Side-chain substitutions in a nanobody against a Vibrio avirulence locus protein

A tryptophan on a beta strand marked the site considered here, on the Vibrio protein known as protein of avirulence locus. It belonged to a hydrophobic patch, and the site also took in charged loops and one face of a helix. All structures and binding outcomes below were computed, and none was measured in an experiment.

Target sequence: MKTWKNALSEGNLQQAITLIIEDIKASPKDAGLRSSFIELLCIDGDFERADDQLIQSIKLFPEYLSGASQLRHMVKAAQARKDFTGGAATAQFIEFDQQANELVVDLNLAIKNEEFDHGYELAQSLENMREQKPFLQGTREFEDVRDIDDRLSGYIELFSTAGNYFLVPIKNIKHLDIKQASSMLEHIWRPVEFDIEGLGEGEGHMPLTYIDSITDAQKLGRETDWRQLGESELFVGLGQKCWLVGDKALPIFELNTLSESKALA

Starting nanobody (VHH) sequence: DVQLVESGGGLVQAGGSLRLSCAASGFDISDKFLYWGRQAPGKGREWVSGIIASGGLTYYADSVKGRFTISRDNAKNTLYLQMNNLKPEDTALYYCARPVGTNRFLDYWGQGTQVTVSS

Predicted complex (target, then binder):
């Protein structure tokens, strides 16, 4: 008999969701099953249902209030990310790079509205403004880093502990520690500790998959794909994030730390 | 010097196959973002297929998915594009490329190799 865990290990997210719902019907007060179901819904991007289930879990298992409240904040941040991408809201920005921040917003809107020639011009302007800044990845120094996805460019996405969705220039990172995943959901919403100029020291989560991920494998971060937008030279990613790190291309799950280099000239 | 030299193009009938090669020199391809593009007469450049890291992360344009396979041989420092079930609309100058450092819009380009698919 196939379990939801077996379906998930095979990359079948939708089947895993179907099977866990059946298990919950058979054992409706199993807190572990309900917790796993909520994580699967988050991976699937069904944030309204995930939040509804979190509210219900708090009523059923009051001893889990603290953890459930923390996850509700992450779901709120993930929903804000989705709303920003769809043009319904703005992201939170630090106030250092207002012109670059405006280009990121305008580029997102151009892509959403399928105005790809205009989007290409905006992406070129954003790249022309981006200064090389050396970083240490582990013990090695690299001349610069960026996300390969043109919509993100030299920004990271960050979910704050208060439930806010931030877009942060990589150049403002003094230190970023991408922690090990300790749950199914943390494989795609990775805990981080950071020191960011303009935001300070803190903790949060970093989504490791691209927002437009469609297939089960992409949503699980087990595959990466790219989409050329129209006939433009714009690329956006699907699935597991990848970065240019100097002259190397690395999937984001191989990135452990990022620190500014004091050898700046 | 970074150099990319394509070969393996030619004339082929529809339904046929070709294997393109891109010999790289001046850098190690094993962990780079490398891609194949093409340009048909009178059209802009089209991204065809890309490869990142050790070959576990690949990209294919919808128009070639299932027909084309990108791969690399790190020992020979060479990128490949296996093209099966070729169609007349695949006719183009095929080239390999990589970004200049981290600048996404400045690439090192090869000269390209012509692929012509007759009906």

Numbering ran sequentially along each chain, without an antibody scheme. Every residue named below with a number of 120 or higher belonged to the target, and the rest to the nanobody.

In the starting model, that tryptophan, Trp226, lay against Ile52 and Tyr59 of the nanobody's CDR2. In CDR1, Asp31 and Lys32 formed salt bridges with target Lys248 and Asp247. In CDR3, Arg104 paired with target Asp150, while Phe105 rested on the helix carrying Tyr120. Each mutant was made from the best design so far, the incumbent, and compared with it.

Leu57Trp, in CDR2, gave a predicted gain. The leucine had touched target Pro251, whereas the tryptophan spread across Arg222, Glu223, Thr224, Gln240 and Phe253. Its broad indole ring probably covered surface beyond the reach of leucine, including the nonpolar stems of polar side chains. This mutant became the incumbent.

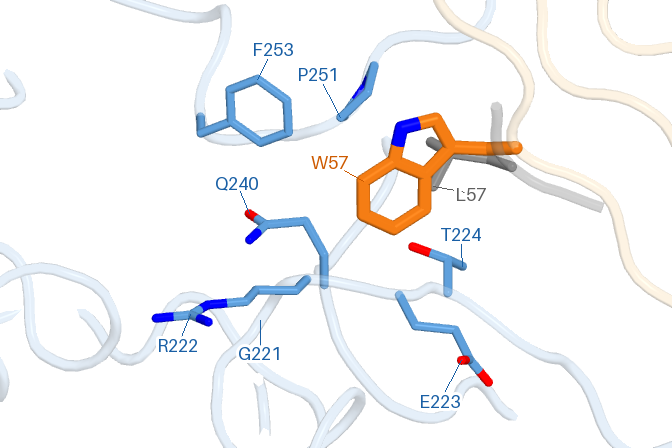
Leu57Trp near target Arg222, Thr224, Gln240, Pro251 and Phe253, with the old side chain gray, the new one orange and target residues blue. These views use one predicted model apiece and draw its polar contacts as dashes; the text counts only contacts that most of the models share.

Phe105Tyr, in CDR3, produced a predicted loss. Both rings lay along target Tyr120, Ala123, Gln124 and Glu127, but packing against Asp150 gave way to a hydrogen bond. Nanobody Phe33 also picked up a contact with Phe235. The new bond may not have repaid the cost of stripping water from the hydroxyl, particularly at a carboxylate already paired with Arg104. Phenylalanine stayed.

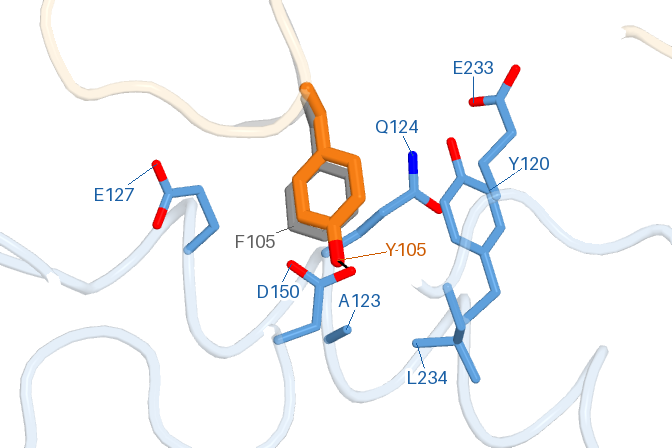
Phe105Tyr beside target Tyr120, Ala123, Gln124, Glu127 and Asp150.

With Ser54Val in CDR2, predicted binding was essentially unchanged. The serine's hydrogen bond to target Glu254 was exchanged for packing against Leu250. Elsewhere, nanobody Tyr59 reached Thr224 and Phe33 parted from Leu244. These trades apparently cancelled, and the incumbent kept its serine.

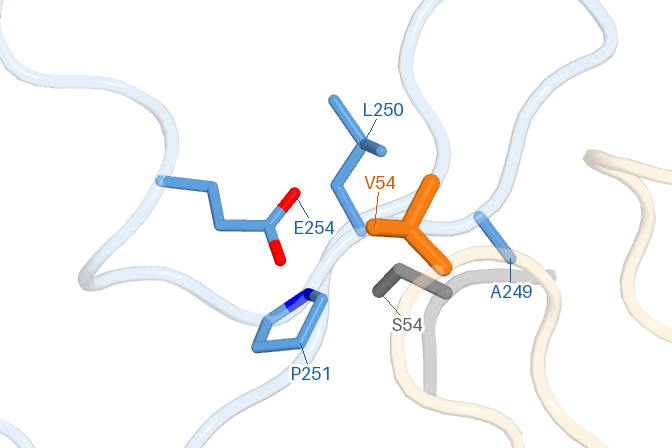
Ser54Val with target Ala249, Leu250, Pro251 and Glu254.

Combining Phe33Arg in CDR1 with Tyr59Arg in CDR2 caused a large predicted loss. Phe33 had met target Ile148, Leu244 and Ala249, and Tyr59 had met Asp225, Trp226 and Phe235. The mutant could not be placed reliably on the target, so its contacts were unknown. Charged groups probably suited these mostly nonpolar surfaces poorly, although neither substitution could be blamed alone. Both were discarded.

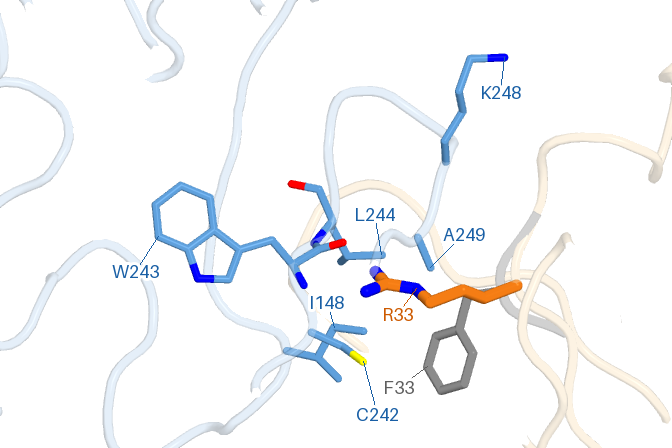
Phe33Arg, overlaid on the incumbent's pose, near target Ile148, Leu244 and Ala249.

Arg104Asn, in CDR3, led to a large predicted loss. The arginine had formed a salt bridge with target Asp150, hydrogen-bonded to the backbone of Glu233 and packed against Phe235 and Arg146, despite the latter's like charge. No dependable binding geometry emerged for the mutant. Short, neutral asparagine presumably could neither span these partners nor replace the charge, and arginine was retained.

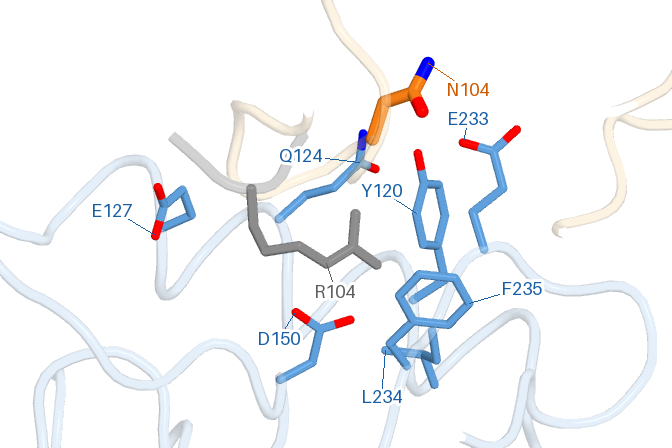
Arg104Asn, overlaid on the incumbent's pose, with target Glu127, Asp150, Glu233 and Phe235.

Trp57Arg together with Phe105Tyr brought a large predicted loss, and the modelled complex was too uncertain to interpret. The tyrosine alone had cost less, which suggested that removing the indole from the target surface around Thr224 and Phe253 added to the damage. Neither substitution was kept.

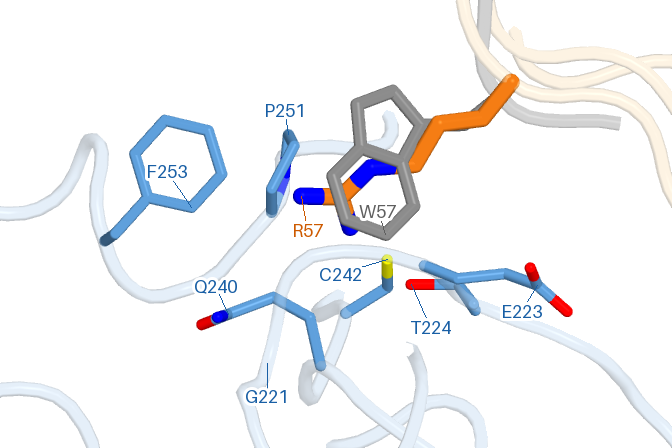
Trp57Arg, superposed on the incumbent's pose, near target Glu223, Thr224, Gln240 and Phe253.

For Trp57Tyr with Arg104His, the result was a large predicted loss. The new side chains could not be located with confidence. Tyrosine offered a smaller ring to the surface covered by tryptophan, while histidine, shorter than arginine and mostly uncharged, was an unlikely salt-bridge partner for target Asp150. Either could have been responsible, and the incumbent stood.

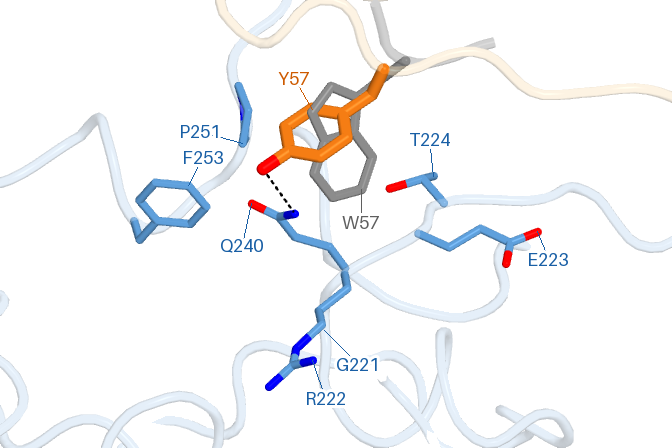
Trp57Tyr beside target Arg222, Glu223, Thr224, Gln240 and Phe253.

The mutant carrying Asp31Asn and Phe105Pro showed a large predicted loss and had no trustworthy docked structure. Asparagine removed the charge that had paired with target Lys248. Proline took away the ring that had lain on the target helix and may also have distorted CDR3. The two effects could not be separated, and the pair was dropped.

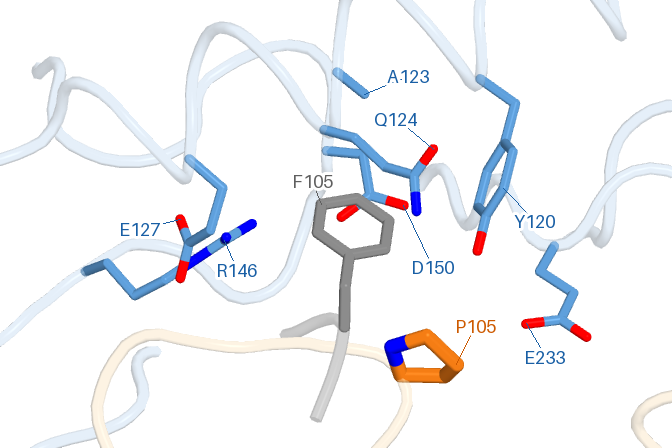
Phe105Pro, superposed on the incumbent's pose, with target Tyr120, Ala123, Gln124 and Glu127.

Asp31Ser and Lys32Tyr, neighbours in CDR1, together gave a predicted loss. The mutant's placement was uncertain, but neither neutral replacement could preserve the salt bridges to target Lys248 and Asp247. Losing this complementary pair of charges was a plausible cause, and the original residues remained.

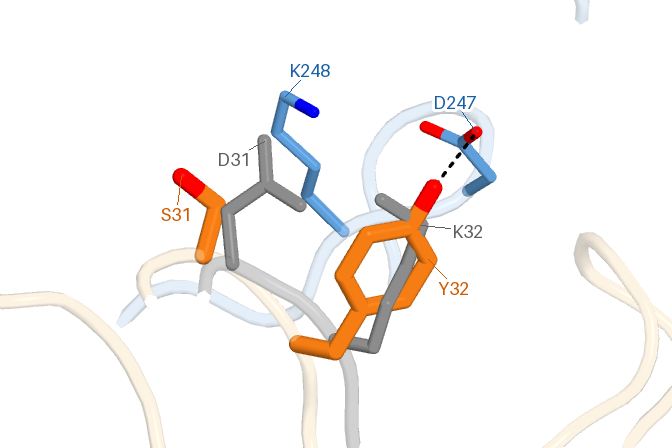
Asp31Ser and Lys32Tyr with target Asp247 and Lys248.

Asp28Thr in CDR1 and Ala53Gly in CDR2 yielded a predicted gain. Position 28 made no lasting contact in either form, and position 53 only grazed target Ala249 before and after. Nanobody Phe33 shifted from Ala249 to Phe235, Ile52 left Ala249, and Arg104 lost its packing against Asp150 while keeping the salt bridge. These contacts did not explain the gain. Both substitutions entered the incumbent.

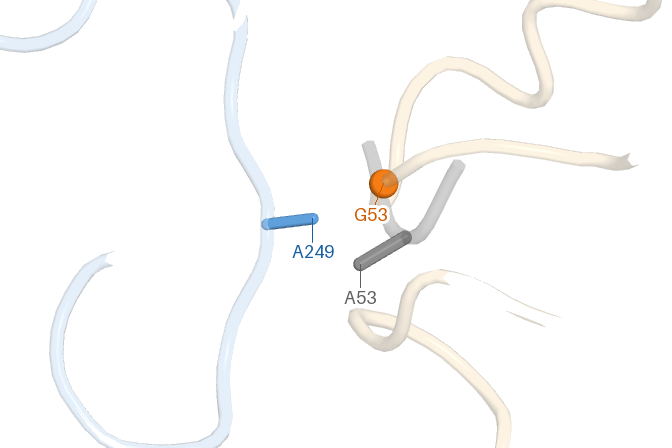
Ala53Gly next to target Ala249.

Pairing Phe33Leu in CDR1 with Gly55Arg in CDR2 resulted in a predicted gain. Leucine kept the contact with target Ile148 but gave up Phe235 and Leu244. Where glycine had made no consistent contact, arginine lay against Phe253 and formed a salt bridge with Glu254. The added interactions may have outweighed the lost packing, although neither substitution was tested alone. Both were carried forward.

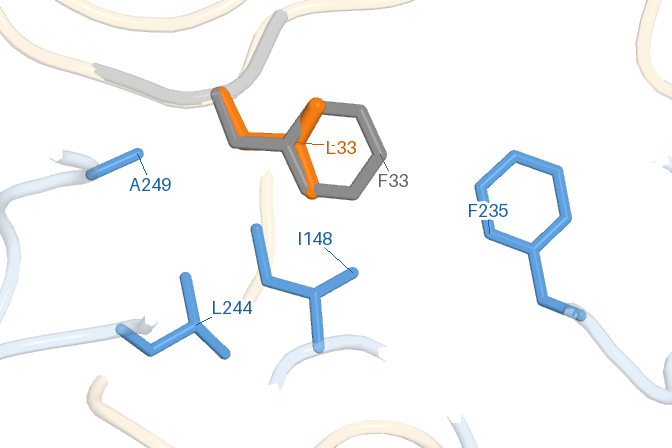
Phe33Leu among target Ile148, Phe235, Leu244 and Ala249.

Ile52Thr with Gly53Asp, both in CDR2, came out as a predicted loss. Isoleucine had packed against target Trp226 and Cys242, which threonine only brushed, and the aspartate scarcely reached Ala249. Nanobody Arg55 lost its salt bridge, Arg45 its backbone hydrogen bond to Gln228, and Trp57 a contact it had by then made with Cys242. New contacts from Trp47 to Glu233 and from Phe105 to Leu234 evidently did not compensate. The more polar loop probably sat less snugly on the hydrophobic patch, and it was not adopted.

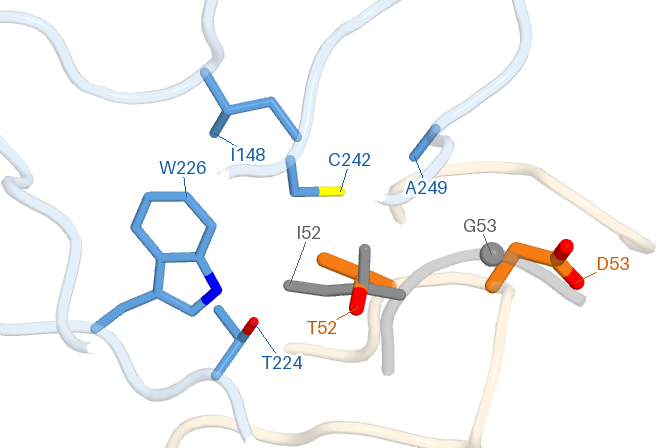
Ile52Thr and Gly53Asp near target Trp226, Cys242 and Ala249.

Tyr59Ile and Arg104Met together incurred a large predicted loss. Isoleucine still touched target Asp225 and Trp226 but no longer Phe235. Methionine settled against Arg146, Ile148, Trp226 and Leu244, without the arginine's links to Asp150, Glu127 and Glu233. Nanobody Leu33 gained contact with Trp226 as Ile52 lost it, and Arg45 and Trp47 lost their backbone hydrogen bonds to Gln228. Extra nonpolar contact seemed a poor exchange for the polar network, though the tyrosine's removal may also have mattered. The incumbent was unchanged.

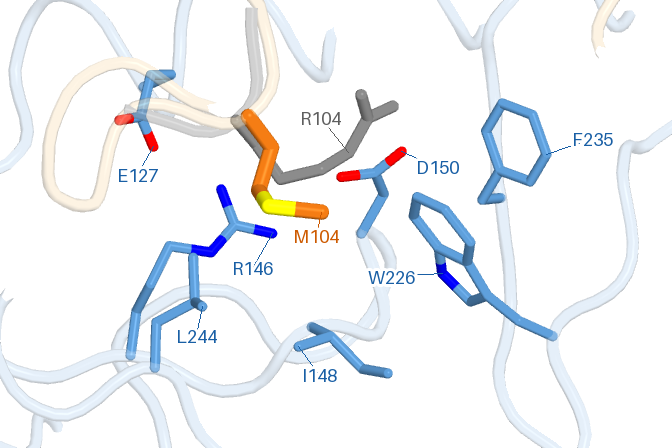
Arg104Met with target Glu127, Arg146, Ile148, Asp150, Trp226 and Leu244.

Asp31Ser combined with Trp57Ile registered a large predicted loss. Serine preserved the packing against target Lys248 and the main-chain hydrogen bond with Ala249, but not the salt bridge. Isoleucine reached only Thr224, leaving Glu223, Gln240, Cys242, Pro251 and Phe253. Both deficits may have contributed, and the mutant was set aside.

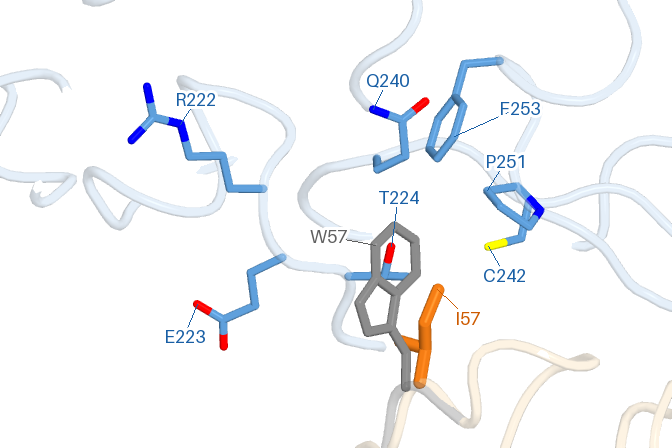
Trp57Ile near target Glu223, Thr224, Gln240, Cys242, Pro251 and Phe253.

The best design overall carried Asp28Thr, Phe33Leu, Ala53Gly, Gly55Arg and Leu57Trp. It represented a large predicted gain over the start, with a confidently modelled interface.

Final nanobody sequence: DVQLVESGGGLVQAGGSLRLSCAASGFTISDKLLYWGRQAPGKGREWVSGIIGSRGWTYYADSVKGRFTISRDNAKNTLYLQMNNLKPEDTALYYCARPVGTNRFLDYWGQGTQVTVSS

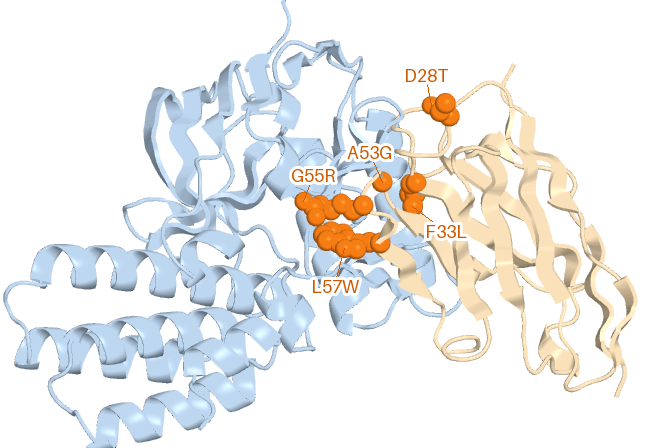
The final complex, with the target pale blue, the nanobody pale orange and the side chains that differ from the start as orange spheres.

The predictions favored three nanobody side chains most clearly, each supported by a single substitution. Tryptophan at 57 covered the target surface around Thr224 and Phe253, arginine at 104 supplied reach and charge for Asp150, and phenylalanine at 105 laid a nonpolar ring on the helix.

Paired substitutions gave less direct support to hydrophobic Ile52 and aromatic Tyr59 against target Trp226, and to complementary charges at Asp31, Lys32 and Arg55. Leucine served at 33 when accompanied by Arg55. Framework Arg45, Trp47 and Lys65, along with Thr102 in CDR3, also contacted the target but were never varied. The predictions argued against shrinking the side chain at 57, shortening or neutralizing the one at 104, adding a hydroxyl at 105, removing the CDR1 charge pair, and placing polar or charged groups on the hydrophobic patch.